Interviewer: A tryptophan stands out in this site, on a helix of a predicted kinase from Betaproteobacteria. The target sequence is: MHERHINPDHYLQTSTGRVFTKERQLAAWDRVYEDLEAALRRRSSTPMQLYLVMGVQGSGKTTWIRRNIAALPGAVFLDAALPAARHRARALDIARRCGVEATTVWINTPLEIALARNASRPADERVPEEAMRSVFSLLEAPTVSEGFVRVVEILDNGVSKGL

The starting nanobody is: EVQLVESGGGLVQPGGSLTLSCAASGFTFSLYALAWYRQAPGKKRELVAGITTGGDTEYADSVKGRFTISRDNAKNSVYLQMNSLRAEDTAVYYCAAGYTQLDPLLPLEYWGQGTLVTVSS

This is the structural model for those sequences.
């Protein structure tokens, strides 16, 4: 795990316990935001930037980050679905409090392509199709009025083989 | 269309046994945790037994050693074997399936309509 690449999936813990527990989910997100704030407060000779890389599961978020992280040495990447403005707001507030500019990268992959990619993932990374459809139905296109200095939309992250 | 359909409820004498079954459709069963809940008259619904996607189980203290939860992913079914039944086990039993998505925080929960278990002499 790269210290500049923050993904909530890295905070899932195996445990015995309650089958459905909202408290565990909330605690994991608190840890995500704690690590995000710590990353943005690190001293660096390169200006700090936050990149919110958003999109439905299977859209290509992690691939985009891996391709770009070396070229963006001052960037911290939040790799998460973030479909609606309400999901993006807390990260933007953290960036603002840290004095860090935020860019969103919207991986706007067609749902059918994302579903096919998800079906090809290892079982421990696979998401139920109905969950992906629910996330996609929540999508609100990001805007600079939310607090981003820039919105980058990736149309058809079909940087898949065969383009 | 998601469906969870319970069966196997009925009237049984104390000390008896029942097996509850729940047949599921309309979702990717193997990726969901399954559970049995119950609600007795005038009481809140409580967890009876749960089973994770990996097969780890948990039980309410009141049913440990008497009840066993199991799942069969090939049949999209979850079961509750209830042994040594007591009057206090009388309740409507509900089958539930859950997927707890962390990103975003999006709980997906599906519930059956319930099956009545009556333990009475």
């Amino acid at each position: 795990m790269h210290e500049r690449h923050i993904n909530p999936d890295h905070y899932l813990q195996t445990s015995t316990g309650r089958v459905f527990t909202k408290e565990r989910q909330l605690a994991a997100w608190d840890r995500v935001y704690e690590d995000l704030e710590a990353a943005l407060r690190r001293r660096s000779s390169t200006p700090m930037q936050l990149y919110l890389v958003m999109g439905v599961q299977g859209s290509g978020k992690t691939t985009w980050i891996r391709r770009n992280i070396a070229a963006l040495p001052g960037a911290v990447f939040l790799d998460a679905a973030l479909p609606a403005a309400r999901h993006r707001a807390r990260a933007l507030d953290i960036a603002r409090r840290c004095g860090v500019e935020a860019t969103t990268v919207w991986i706007n992959t067609p749902l059918e392509i994302a579903l096919a990619r998800n079906a090809s993932r290892p079982a421990d990374e696979r998401v139920p199709e109905e969950a992906m459809r629910s996330v996609f139905s929540l999508l609100e296109a990001p805007t600079v009025s939310e607090g981003f200095v820039r919105v980058v939309e990736i149309l058809d992250n079909g940087v898949s083989k065969g383009l | 269309e998601v469906q969870l359909v319970e069966s196997g409820g009925g009237l049984v004498q104390p000390g008896g046994s029942l097996t509850l079954s729940c047949a599921a459709s309309g979702f990717t069963f193997s990726l969901y945790a399954l559970a049995w809940y119950r609600q007795a008259p005038g009481k809140k619904r409580e967890l009876v037994a749960g089973i994770t996607t990996g097969g780890d189980t948990e039980y309410a203290d009141s049913v440990k050693g008497r009840f066993t939860i199991s799942r069969d992913n090939a049949k999209n079914s979850v079961y509750l074997q209830m042994n040594s039944l007591r009057a206090e086990d009388t309740a409507v039993y509900y089958c539930a399936a859950g997927y707890t998505q962390l990103d975003p925080l999006l709980p997906l929960e599906y519930w059956g309509q319930g099956t009545l278990v009556t333990v009475s002499s």

How do they meet?

Designer: Numbering each chain sequentially, the nanobody's CDR3 loop lies against that tryptophan, target W29, while CDR1 reaches target P128 and E130. All structures and binding effects here are computed, not measured.

Interviewer: Is the nanobody substitution D103T favourable for binding?

Designer: No, it is predicted to be unfavourable, so the starting design stays. In CDR3, D103 rests against target W29 and hydrogen-bonds to the backbone of target A81. Branched threonine may fit poorly there, but the mutant has no reliable pose to confirm that.

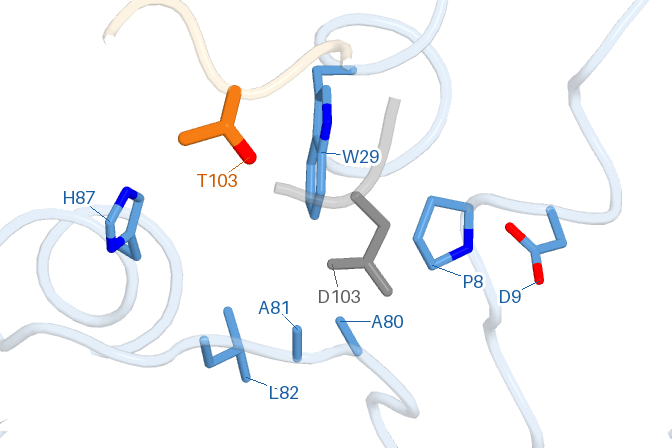
D103T is overlaid on the earlier pose, with the old side chain gray, the new one orange, and target residues including W29 and A81 blue. In every panel, a dashed line is a polar contact in that particular model; some don't hold up in repeat predictions, and the text doesn't count them.

Interviewer: Would Q101Y be a gain or a loss?

Designer: A predicted loss. Binder Q101 hydrogen-bonds to target Q57, and a bulky ring may not suit that space, though the mutant's placement is uncertain.

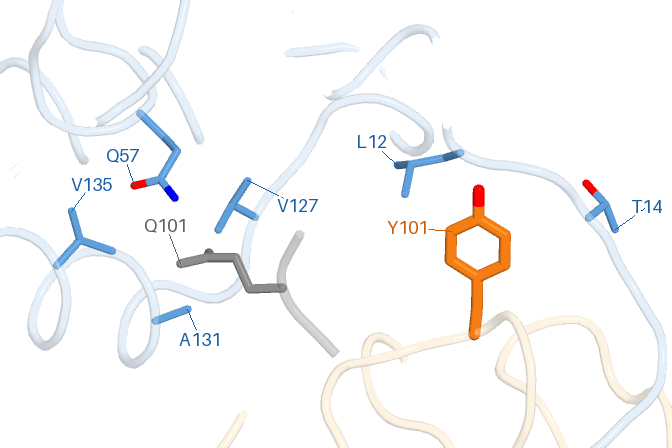
Q101Y is overlaid on the earlier pose near target L12 and Q57.

Interviewer: In which direction do L105G, P107S and L108I together push binding?

Designer: Upward, in the prediction, making this mutant the current lead. G105 trades leucine's packing for a backbone hydrogen bond to target Q25, and the backbones of binder D103 and L106 also gain bonds to it. S107 only grazes the target, while I108 keeps the contacts with target E130 and A131. Glycine may let CDR3 curl around Q25, but no substitution can be credited alone.

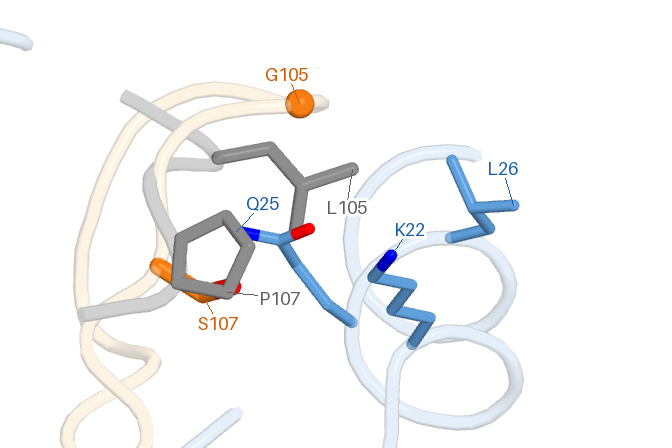
L105G and P107S are shown with target K22, Q25 and L26.

Interviewer: What is the binding consequence of L106V?

Designer: Essentially unaltered predicted binding, so L106 stays. The shorter valine loses the backbone bond to target Q25 and the packing against H87 and L138. The pose shifts, and new packing by binder L102 may compensate.

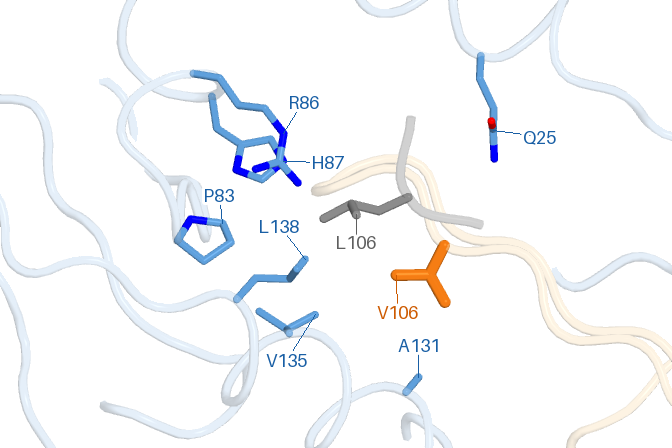
L106V is shown with target Q25, H87 and L138.

Interviewer: Is binding diminished with D56E, P104Q and I108T?

Designer: Yes, greatly, by the prediction, and no dependable pose emerges. In the current lead, P104 lies against target W29 and I108 against target E130 and A131, while D56 in CDR2 only skims the surface. Making two nonpolar contacts polar may be the cost.

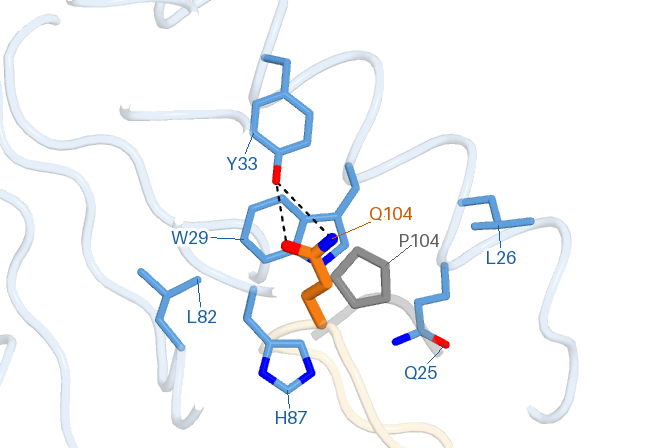
P104Q is shown with target Q25, L26 and W29.

Interviewer: Are G50V, T52E and L106I favourable together?

Designer: No, they are predicted to be strongly unfavourable. In CDR2, G50 brushes target V19 and T52 meets target G17 and R18, while binder L106 touches target H87 and L138. Added bulk or branching could crowd either patch, but the mutant cannot be placed reliably.

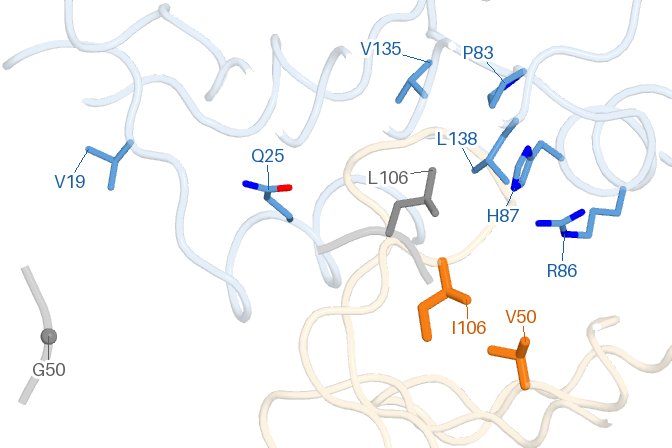
L106I and G50V are shown with target V19, H87 and L138.

Interviewer: Would D103P be a gain or a loss?

Designer: A large predicted gain, and it becomes the current lead. Proline gives up aspartate's contact with target W29 and its bond to the L82 backbone. It keeps the backbone bond to target Q25 and the H87 contact, and adds packing against P83 and V135. Its ring probably suits this largely nonpolar patch and may steady the loop.

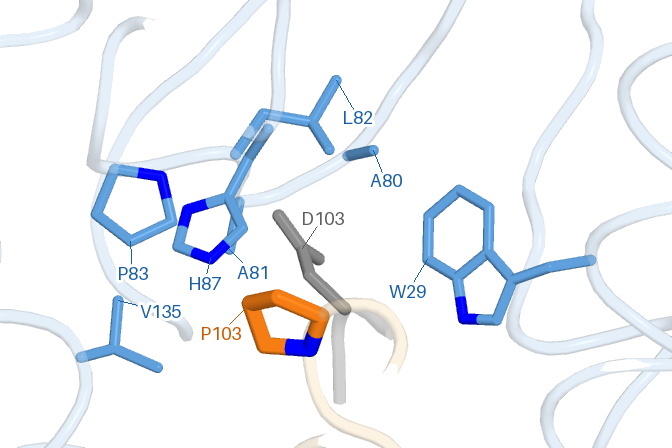
D103P is shown with target P83, H87 and V135.

Interviewer: Which way do Q101G, P103T and P104V push binding?

Designer: Sharply downward, as modelled, leaving no trustworthy pose. The mutant removes the glutamine touching target D9 and L12, plus both prolines, which meet target P83 and W29. Lost packing and a floppier loop are plausible causes.

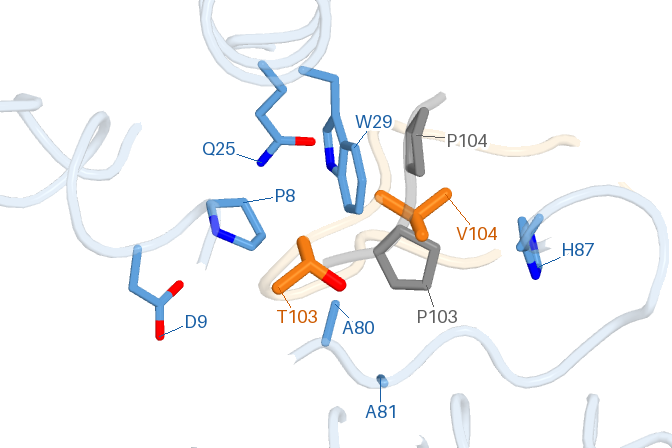
P103T and P104V are shown with target Q25, W29 and H87.

Interviewer: What does T28S do to binding?

Designer: It is predicted to leave it about the same, and T28 stays. Neither residue makes lasting contact with the target from this CDR1 position.

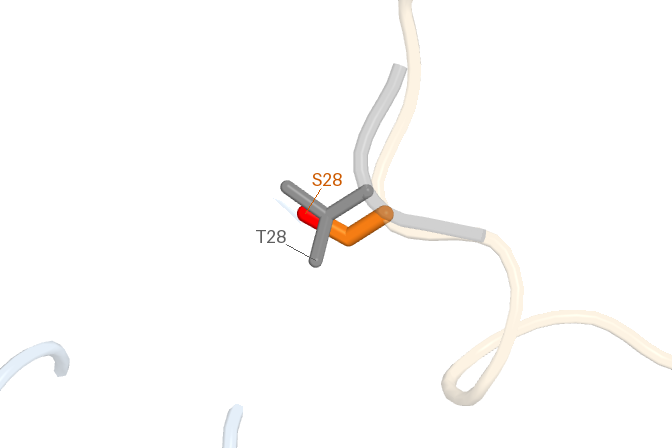
T28S is shown with no target residue close enough to draw.

Interviewer: Is binding diminished with A33L, T100V and G105L?

Designer: Yes, a steep drop is predicted, with the pose unresolved. Binder A33 touches target V19, and the backbones of T100 and G105 bond to target Q25. Larger or greasier side chains may disturb those close fits.

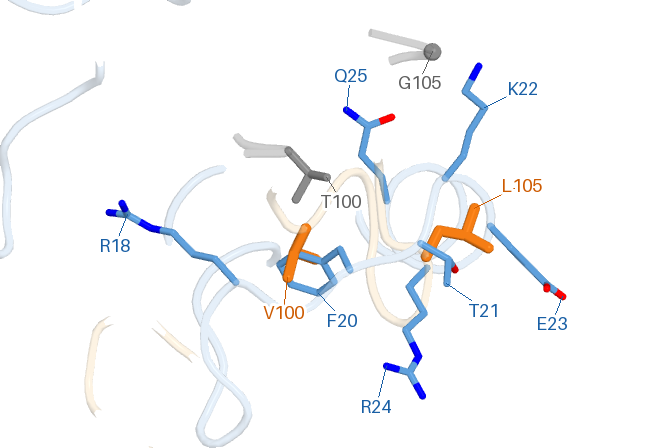
T100V and G105L are overlaid on the earlier pose near target F20 and Q25.

Interviewer: Is A33D a favourable change?

Designer: Yes, the prediction is favourable, and it joins the current lead. This CDR1 aspartate keeps alanine's contact with target V19 and adds hydrogen bonds to T14 and the F20 backbone. Binder T52 also gains bonds to the target backbone at T14 and S15. This target loop seems to reward short polar partners.

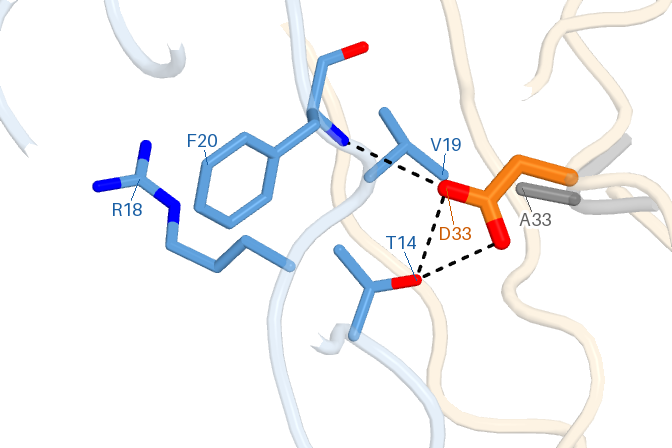
A33D is shown with target T14, V19 and F20.

Interviewer: Would D33Y, T52V and G55R be a gain or a loss?

Designer: A heavy predicted loss, without a credible pose. The mutant replaces both side chains that bond to target T14 and puts arginine where glycine grazes target S15. That probably breaks the polar network.

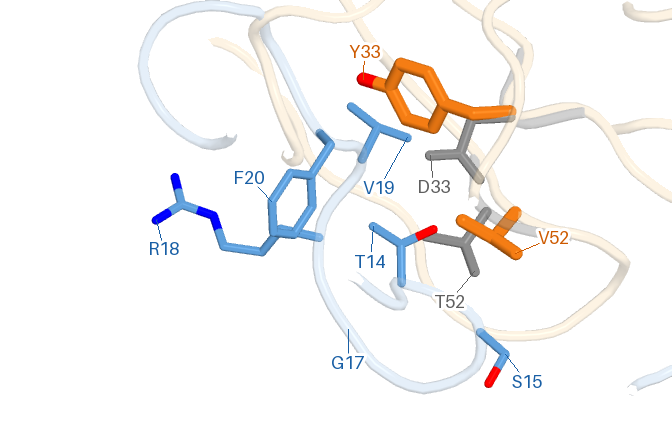
T52V and D33Y are overlaid on the earlier pose near target T14, S15 and F20.

Interviewer: In which direction do P103D, G105L and I108R push binding?

Designer: Far downward, in the prediction. Binder positions 103 and 105 lose their backbone bonds to target Q25, and L105 takes proline's place against target P83 and H87. R108 bonds to target S134, but the pose shifts and binder D33 and T52 lose their bonds to target T14. Reshaping CDR3 apparently unsettles the other loops.

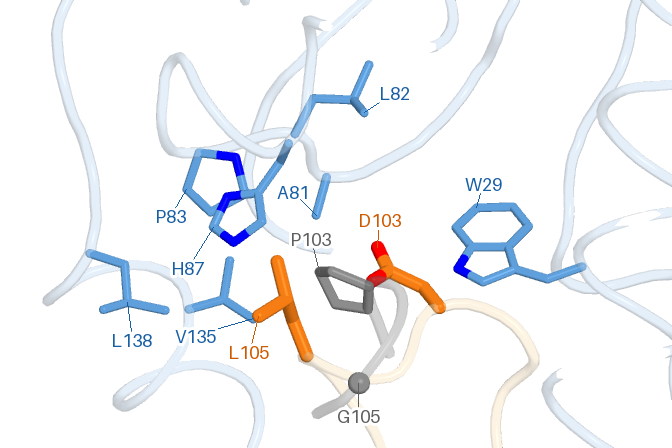
P103D and G105L are shown with target W29, P83 and H87.

Interviewer: What is the binding consequence of L31Y?

Designer: Reduced predicted binding, so L31 stays. Tyrosine keeps leucine's contacts with target R126 and P128 and adds V127, so the contacts do not explain the drop.

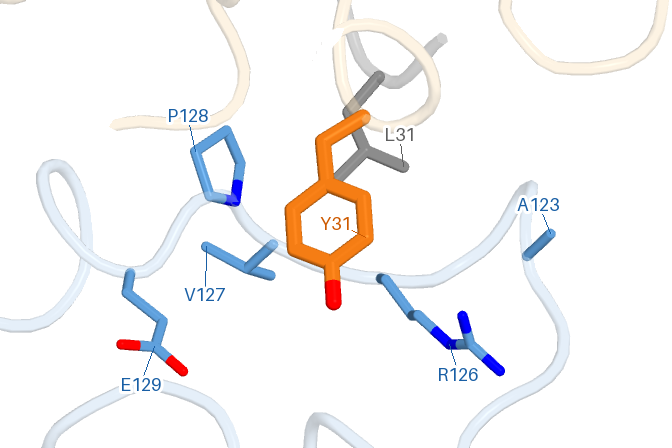
L31Y is shown with target R126, V127 and P128.

Interviewer: Is binding diminished with Q101K?

Designer: No, it is expected to be about the same, and Q101 stays. Lysine still lies along target L12 and Q13 and also reaches D9, but binder T52 loses its bonds to the target backbone. Those effects may cancel.

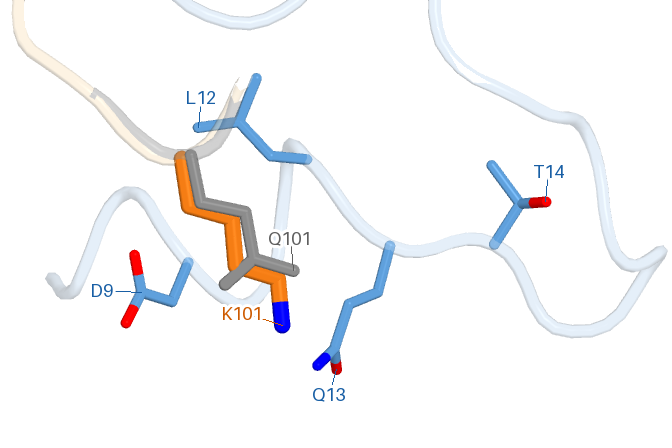
Q101K is shown with target D9, L12 and Q13.

Interviewer: Are L31S, Y99F and P103D favourable together?

Designer: No, they are computed to be highly unfavourable, with no convincing pose. Binder L31 and Y99 both press on target P128, and binder P103 on target P83 and H87. Losing nonpolar packing may be responsible, though the substitutions cannot be separated.

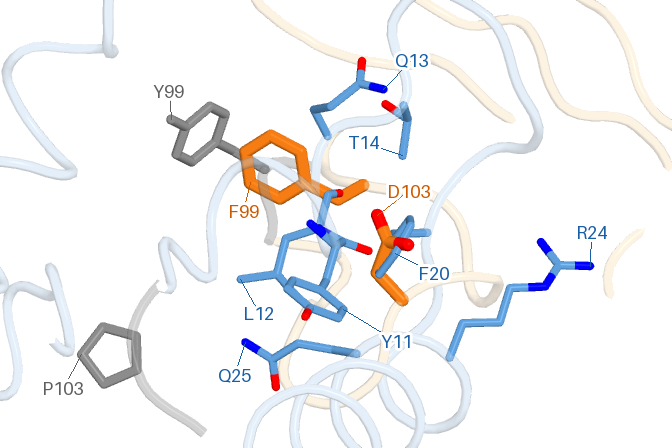
P103D and Y99F are overlaid on the earlier pose, with target L12, F20 and Q25 drawn.

Interviewer: Would T52L be a gain or a loss?

Designer: A predicted loss. Leucine lacks threonine's hydroxyl and loses the bonds to the target backbone at T14 and S15. Binder D33 and G54 lose hydrogen bonds too, and new packing around target F20 apparently cannot compensate.

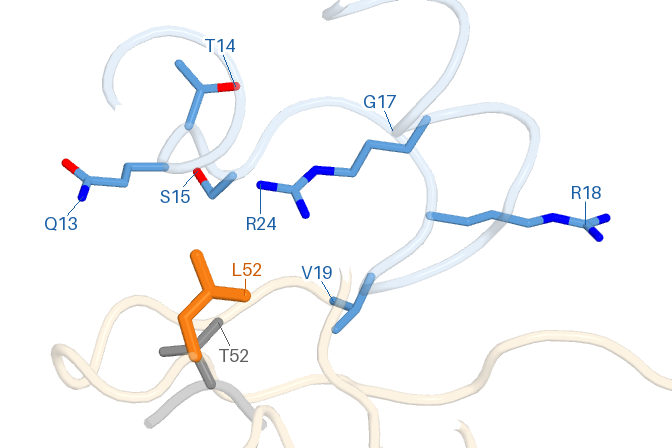
T52L is shown with target T14, S15 and V19.

Interviewer: Which design is best overall?

Designer: The one carrying A33D, D103P, L105G, P107S and L108I, predicted to bind far better than the start, with a confidently modelled interface: EVQLVESGGGLVQPGGSLTLSCAASGFTFSLYDLAWYRQAPGKKRELVAGITTGGDTEYADSVKGRFTISRDNAKNSVYLQMNSLRAEDTAVYYCAAGYTQLPPGLSIEYWGQGTLVTVSS

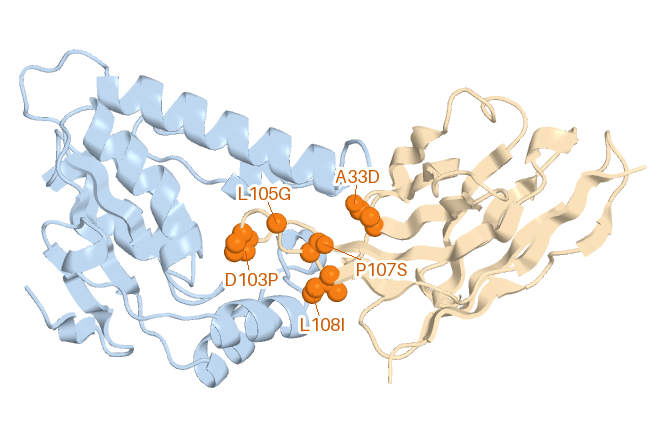
The final complex shows the target in pale blue and the binder in pale orange, with substituted side chains as orange spheres.

Interviewer: What does this target want from a binder?

Designer: The predictions favour a CDR3 whose backbone wraps target Q25, with proline at 103 against target P83 and H87. The best design also has P104 against target W29, glycine at 105 and I108 against target A131, though these are only ever changed in groups.

Along the target loop from T14 to F20, the predictions favour short hydrogen-bonding side chains, namely binder D33 and T52. Binder E58, never varied, adds salt bridges to target R18 and R24. Beside target P128, leucine is preferred to tyrosine at binder position 31.

The binder appears to tolerate serine at 28, lysine at 101 and valine at 106. The predictions argue against threonine or aspartate at 103, tyrosine at 101, and trading the hydroxyl at 52 for hydrophobic bulk.